Client: My target is an IS66 transposase from Eubacteriales, possibly just one domain of it: MDEKFTSFLNDIPVSLHGFVLELDESLIKKGCKREIKTAKSGFVTSYLSAKTGKTLLNYVFRKTGVKMRIYAANVASYDVLLNEFPDKMKKEIVKAGECKKLTGGNCSPTCPAGYTFTMDGVEYKKCRSTAFFHDLNEESSHYIWKLIEAEVLA

The starting binder is this nanobody: ELQLVESGGGLVQAGGSLTVSCAASGDTFSDYGMGWSRQAPGKERELVAEIFVLGGKYYADTVKGRFTISRDNAKNTLYLQMNSLKPEDTAMYYCAAFRFNPRRGLIYHWGQGTQVTVSG

The predicted pose of the binder on its target:
């Protein structure tokens, strides 16, 4: 285990080490590339998709704890999974900002559009970087894993 | 289409152990996440444990430390090892398989169930 990953792991609550280690092993076995960078708020640990070379997910630190961002490119197909999310995770999705490109606004010319998806019968057009940005804890880890697995195996 | 058949249920005394199994056929077993749910008389079906394609596992708080989920992809079989059984573990145990399909979303397949009864 390299020194940067050990340092990142030391900043993760011990109760979540099993999740972090098991996900790391699984993604590496699938050929994903891990990158660890330092930002003002702490480490940013990212995994790049083996298929596309683009960021699949990252861990981000905030004052409230560690969060995970998932770039769920296929989320239009996940309404059943999204409907099963705990209320807190659903609220995090609803709170996310709208995608400017999908709602007629302006974004940088290189910005990929965000996501159009259905949750609880409601259609959303949410920002690519904030739509699936969830607090990581024991409960959310179950649903976060399902979302990641859907993207990896799609 | 994936077919699931549970087996191994029965009557067991409190404190005892039991393994239930789920045999899968009709599709590529290793492409599916697998899980066990249970339903006691008069109660809602509840998730007991899951094992994901990528290897992650989940356990309900009520069974953590007592139950172990596992799979053998070569035998197309899912297992639930249940130790330190309690009367409140009495339920019909259902095998489930799930898979994400880009066109159809989340797809679930369910078995018919196997009864586990814990006495004493």
């Amino acid at each position: 285990m390299d020194e940067k990953f050990t340092s990142f792991l030391n900043d993760i609550p011990v109760s979540l080490h099993g999740f972090v280690l098991e996900l790391d092993e699984s993604l590496i076995k699938k050929g994903c590339k891990r990158e660890i960078k330092t930002a003002k708020s702490g480490f940013v640990t990212s995994y790049l998709s083996a298929k596309t070379g683009k960021t699949l997910l990252n861990y981000v630190f905030r004052k409230t704890g560690v969060k995970m961002r998932i770039y769920a490119a296929n989320v239009a197909s996940y309404d059943v999974l999204l409907n099963e999310f705990p209320d807190k995770m659903k609220k995090e999705i609803v709170k996310a900002g709208e995608c400017k490109k999908l709602t007629g606004g302006n974004c940088s010319p290189t910005c990929p559009a965000g996501y159009t998806f259905t949750m609880d019968g409601v259609e959303y057009k949410k920002c690519r970087s904030t739509a699936f940005f969830h607090d990581l804890n024991e409960e959310s880890s179950h649903y976060i894993w399902k979302l990641i697995e859907a993207e990896v195996l799609a | 289409e994936l077919q699931l058949v549970e087996s191994g249920g029965g009557l067991v005394q409190a404190g005892g152990s039991l393994t239930v199994s789920c045999a899968a056929s009709g599709d590529t077993f290793s492409d599916y996440g697998m899980g066990w749910s249970r339903q006691a008389p008069g109660k809602e079906r509840e998730l007991v444990a899951e094992i994901f394609v990528l290897g992650g596992k989940y356990y309900a708080d009520t069974v953590k430390g007592r139950f172990t989920i596992s799979r053998d992809n070569a035998k197309n079989t899912l297992y639930l090892q249940m130790n330190s059984l309690k009367p409140e573990d009495t339920a019909m145990y259902y095998c489930a398989a799930f898979r994400f399909n880009p066109r159809r979303g989340l797809i679930y397949h369910w078995g018919q169930g196997t009864q586990v009864t814990v006495s004493g």

How does it sit on the target?

Consultant: The predictions give it no dependable position, so it has no contacts we can trust. All structures and binding effects here are computed, not measured in a laboratory. Residues are numbered sequentially along each chain, without an antibody numbering scheme.

Client: What does Tyr108Val do, in the binder's CDR3 loop?

Consultant: It is predicted to be harmful. A short, branched side chain replaces an aromatic ring and its hydroxyl, giving up reach and a hydrogen-bonding group. Neither version docks reliably, so I cannot name a lost partner.

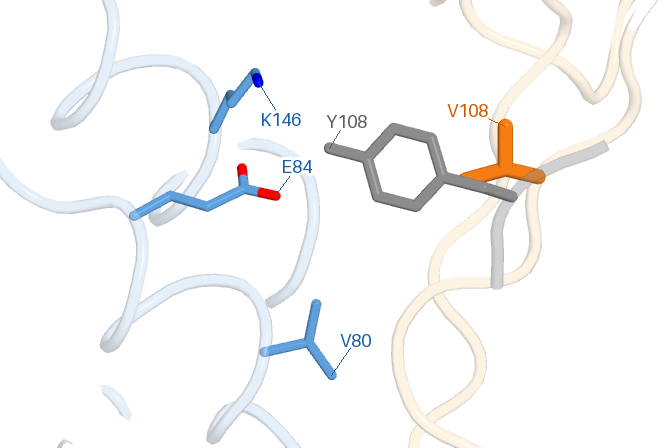
Tyr108Val, with the old side chain in gray, the new in orange, and target Val80, Glu84 and Lys146 in blue. These views use one predicted model apiece and draw its polar contacts as dashes; a bond that most other predictions lack is treated as absent in the text.

Client: And Glu50Gln, in CDR2?

Consultant: Predicted binding is reduced relative to the start. Glutamine keeps the size but removes the negative charge, which suggests the charge may matter, though the placement remains uncertain.

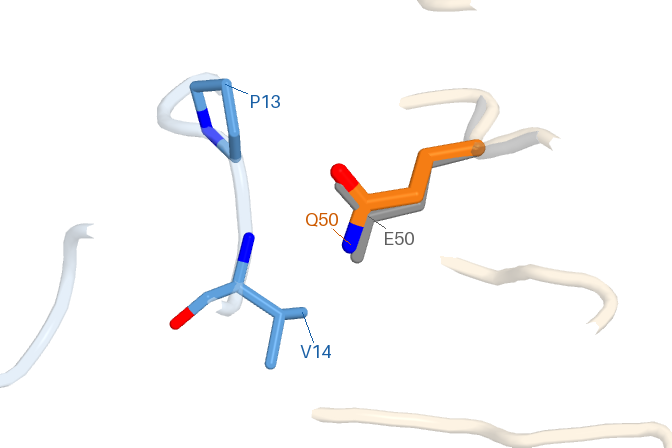
Glu50Gln with target Pro13 and Val14, the old binder overlaid on the new pose.

Client: How about Gly56Ile in the same loop?

Consultant: That swap is predicted to be harmful. Isoleucine adds bulk and restricts a backbone that glycine leaves flexible. Either could be the cost.

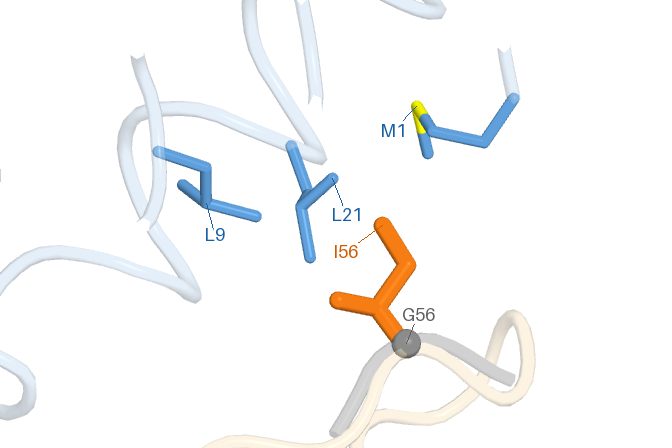
Gly56Ile with target Met1, Leu9 and Leu21, the old binder overlaid on the new pose.

Client: What about its neighbor, Gly55Asp?

Consultant: It reduces predicted binding too. CDR2 gains a negative charge and loses some freedom, but there is no settled interface to explain the result.

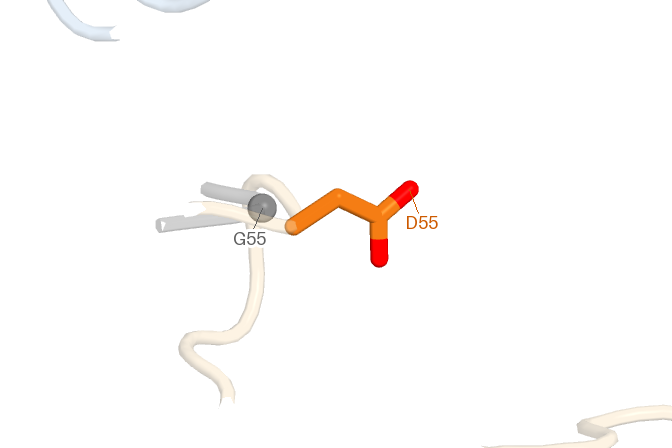
Gly55Asp, with no target residue near enough to draw.

Client: How does Phe98Met in CDR3 fare?

Consultant: It is predicted to be harmless, about level with the start. A flexible hydrophobic chain seems able to replace the ring, but the docking stays unresolved and the swap is not kept.

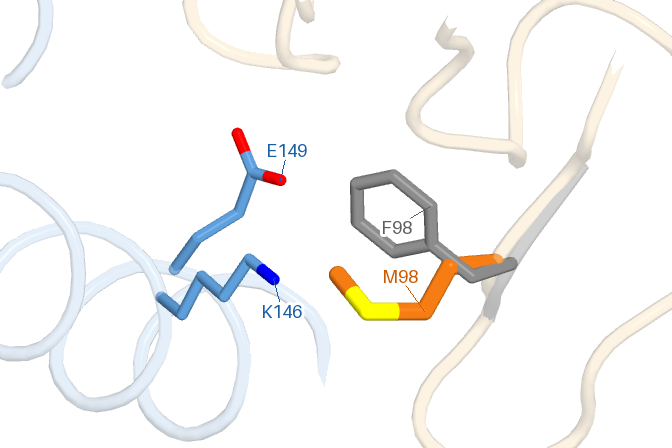
Phe98Met with target Lys146 and Glu149.

Client: What happens with Val53Ala in CDR2?

Consultant: Predicted binding is reduced. Alanine offers less hydrophobic surface, a possible cause that the uncertain placement cannot confirm.

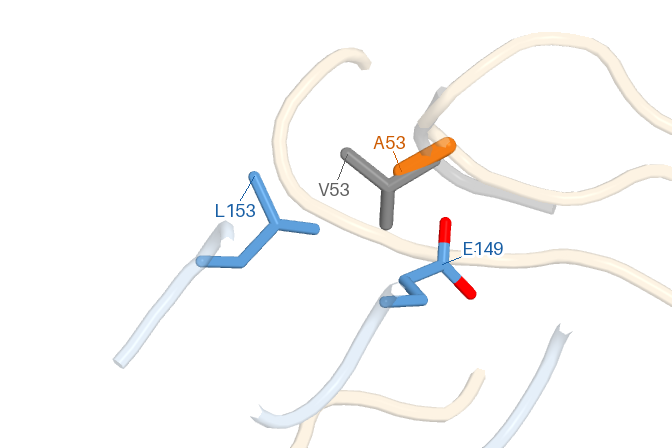
Val53Ala with target Glu149 and Leu153.

Client: And Phe52Tyr, next door?

Consultant: Predicted binding is essentially unchanged. Adding a hydroxyl to the ring does not settle the binder on the target, and the start remains the best design so far.

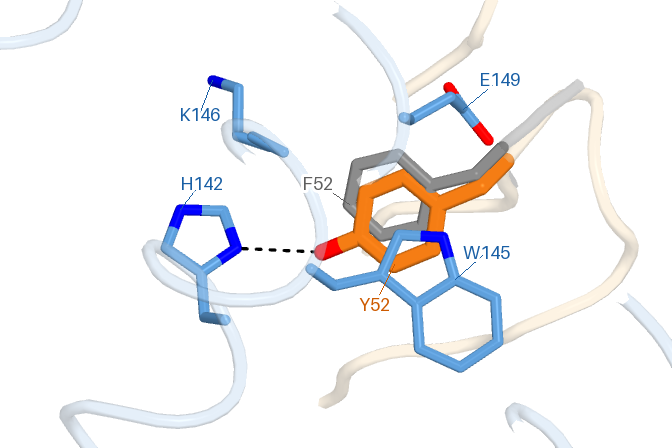
Phe52Tyr with target His142, Trp145, Lys146 and Glu149.

Client: What does Val53Arg do?

Consultant: This candidate is predicted to be harmful, again without a clear docking position. Since both small alanine and long, charged arginine do worse, binder position 53 may prefer a medium-sized hydrophobic side chain.

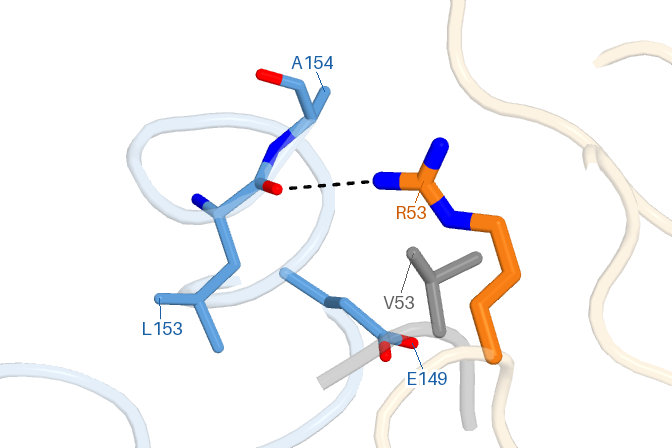
Val53Arg with target Glu149, Leu153 and Ala154.

Client: How about Pro102Tyr in CDR3?

Consultant: Predicted binding is reduced. Proline constrains the backbone, so a large aromatic replacement could alter the loop's shape, but no reliable contacts support that reading.

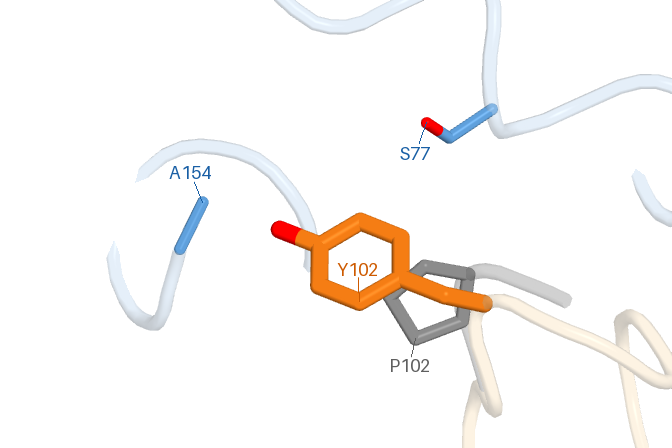
Pro102Tyr with target Ser77 and Ala154, the old binder overlaid on the new pose.

Client: And Leu54Tyr in CDR2?

Consultant: It is predicted to be harmful. Tyrosine is larger, flatter and more polar than leucine. With both placements in doubt, I cannot say which difference counts.

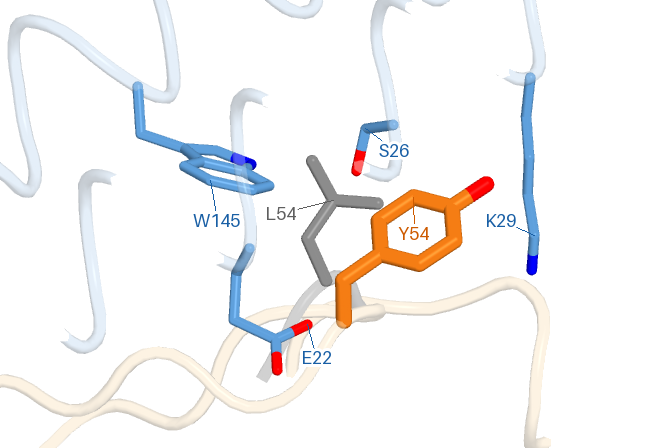
Leu54Tyr with target Glu22, Ser26, Lys29 and Trp145, the old binder overlaid on the new pose.

Client: What about Tyr58Asn, further along CDR2?

Consultant: The swap reduces predicted binding, so the starting design stands. A small amide has less packing surface than a ring, though this candidate also lacks a trustworthy interface.

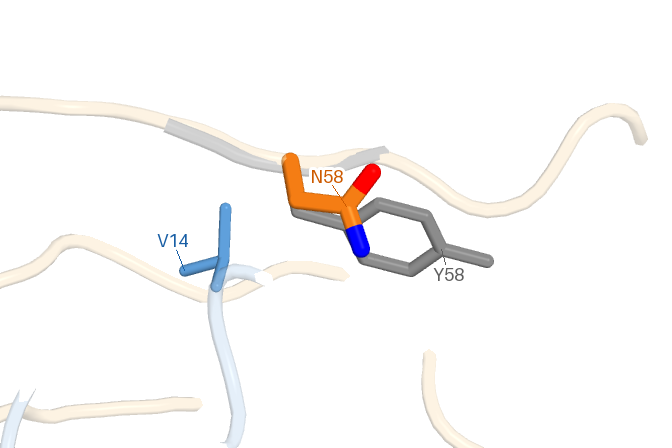
Tyr58Asn with target Val14, the old binder overlaid on the new pose.

Client: How does Phe52Leu fare?

Consultant: Predicted binding is greatly improved, making this the best design so far. Where the phenylalanine version has no settled position, binder Leu52 now rests against target His142, Trp145, Lys146 and Glu149, along one face of a helix. Their rings and the carbon stretches of the charged side chains offer surface suited to leucine. Because phenylalanine and tyrosine perform alike, I infer that this spot fits a compact aliphatic group better than an aromatic ring.

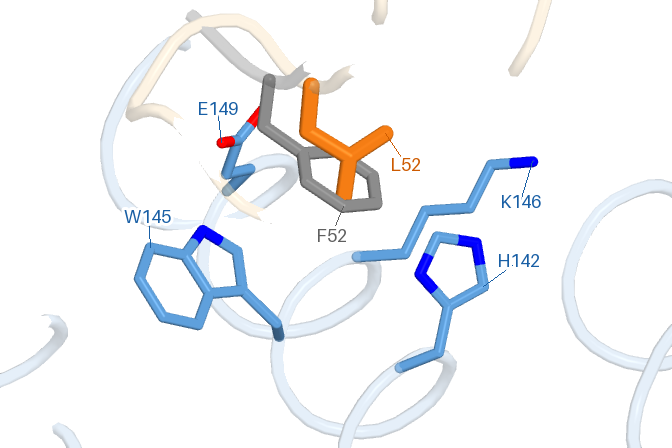
Phe52Leu with target His142, Trp145, Lys146 and Glu149.

Client: With Leu52 in the binder, what does Gly56Pro do?

Consultant: It is predicted to be helpful, and it carries forward. Glycine only grazes target Trp145, whereas proline lies against both Trp145 and Glu22. Proline rings often pack well on aromatic side chains, and this one may also steady CDR2. That apparently outweighs two losses at binder Leu54: its backbone hydrogen bond to target Ser26 and its contact with target Lys30.

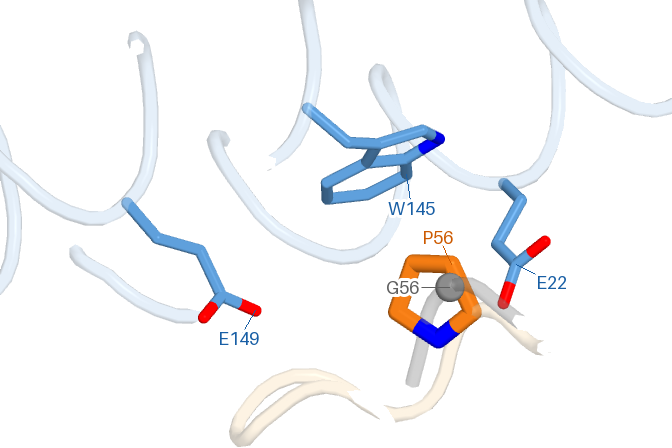
Gly56Pro with target Glu22, Trp145 and Glu149.

Client: And adding Leu106Met, in CDR3, to Phe52Leu/Gly56Pro?

Consultant: Predicted binding is improved, and this becomes the best design so far. Methionine touches the same hydrophobic target residues as leucine, Val80 and Leu81, so its partners alone do not explain the gain. However, binder Phe100 picks up a contact with target Glu149. The longer, more flexible methionine may let CDR3 settle more snugly.

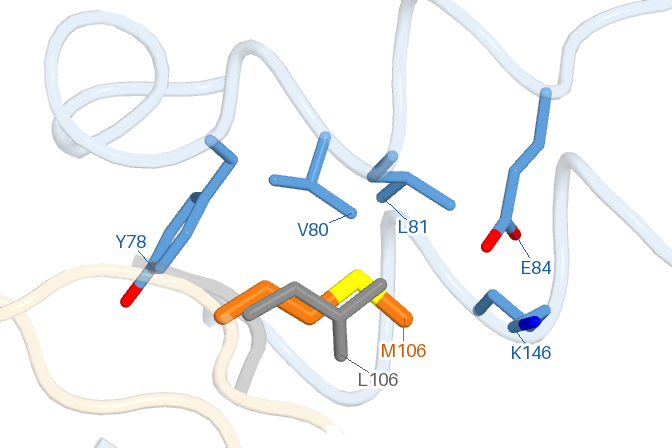
Leu106Met with target Tyr78, Val80, Leu81, Glu84 and Lys146.

Client: From there, what happens with Pro56Val?

Consultant: It is predicted to be very harmful, so proline stays. Proline sits against target Glu22 and Trp145, but with valine the binder no longer docks reliably. Valine is similar in size, which points to shape or backbone geometry. Isoleucine also does poorly here in the starting design, so branching close to the backbone may suit this position badly.

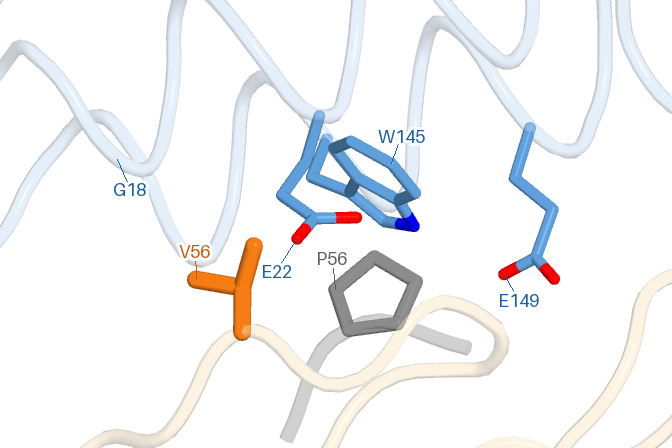
Pro56Val with target Gly18, Glu22, Trp145 and Glu149.

Client: How about Tyr108Trp in CDR3?

Consultant: Predicted binding is sharply reduced, and tyrosine is retained. Binder Tyr108 lies against target Val80 and Glu84 and hydrogen-bonds to Glu84 and Lys146. Tryptophan loses both bonds and only brushes Val80 and Glu84. Elsewhere, binder Phe100 loses target Glu149, while binder Leu54 gains contact with target Ser26. Together with the valine result, this suggests the position needs a ring of tyrosine's size with a hydroxyl that can both donate and accept hydrogen bonds.

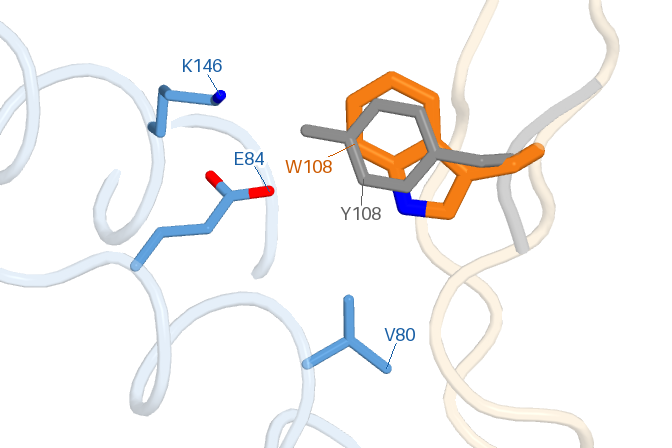
Tyr108Trp with target Val80, Glu84 and Lys146.

Client: What does Phe98Glu do in that loop?

Consultant: It is predicted to be harmful and is not kept. Phenylalanine leans on target Lys146. Glutamate forms a salt bridge with that lysine but also comes close to the negative target Glu84, and repulsion may offset the attraction. Packing shifts too: binder Phe100 trades target Leu81 and Lys146 for Asn74 and Ser77, binder Glu50 stops packing against target His142, and binder Leu54 gains target Ser26. Since methionine is tolerated at position 98 in the starting design, hydrophobic character may matter more than the ring itself.

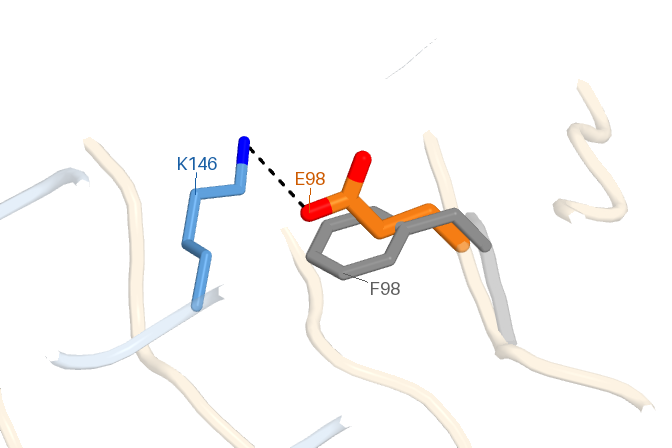
Phe98Glu with target Lys146.

Client: Which design comes out best overall?

Consultant: Phe52Leu/Gly56Pro/Leu106Met, with greatly improved predicted binding over the start and a confidently modelled interface. Its sequence is: ELQLVESGGGLVQAGGSLTVSCAASGDTFSDYGMGWSRQAPGKERELVAEILVLGPKYYADTVKGRFTISRDNAKNTLYLQMNSLKPEDTAMYYCAAFRFNPRRGMIYHWGQGTQVTVSG

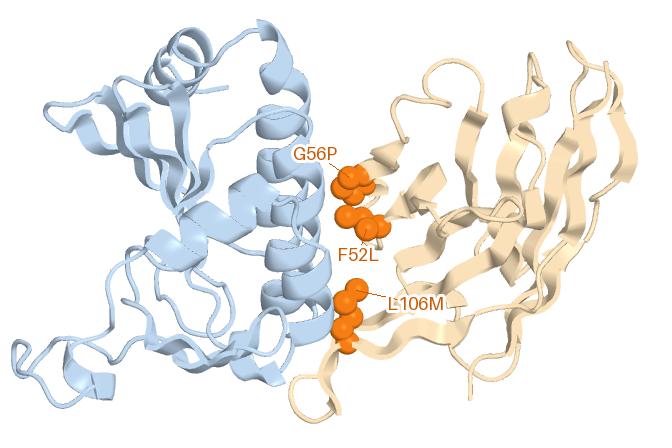
The final complex, with the target in pale blue, the binder in pale orange, and the side chains changed by Phe52Leu/Gly56Pro/Leu106Met as orange spheres.

Client: So what does this target want from a binder?

Consultant: The predictions favor a close fit of CDR2 against the target helix bearing His142, Trp145, Lys146 and Glu149. In the binder, that means compact leucine at 52 and proline at 56. Binder Val53 and Leu54 add hydrophobic contacts with target Leu153 and Trp145, respectively, and both hydrogen-bond through their backbones to target Glu149. Binder Glu50 and Tyr58 meet target His142. Salt bridges join binder Glu50 to target Lys146 and the binder's framework Lys64 to target Glu138.

In CDR3, they favor hydrophobic side chains with one well-placed hydroxyl. Binder Met106 covers target Val80 and Leu81, binder Phe98 rests on target Lys146, and binder Phe100 spans target Tyr78, Leu81, Lys146, Glu149 and Ala150. Binder Pro102 touches target Ala154 and makes a backbone hydrogen bond to target Ser77, while binder Tyr108 links target Glu84 and Lys146.

They disfavor aromatic rings at binder position 52, valine or isoleucine at 56, and valine or tryptophan at 108. The swaps at 50, 53, 54, 55, 58 and 102 also look unfavorable, though only the poorly placed starting design supports that. Finally, they argue against glutamate at 98, where reaching the target's lysine also brings a like charge close.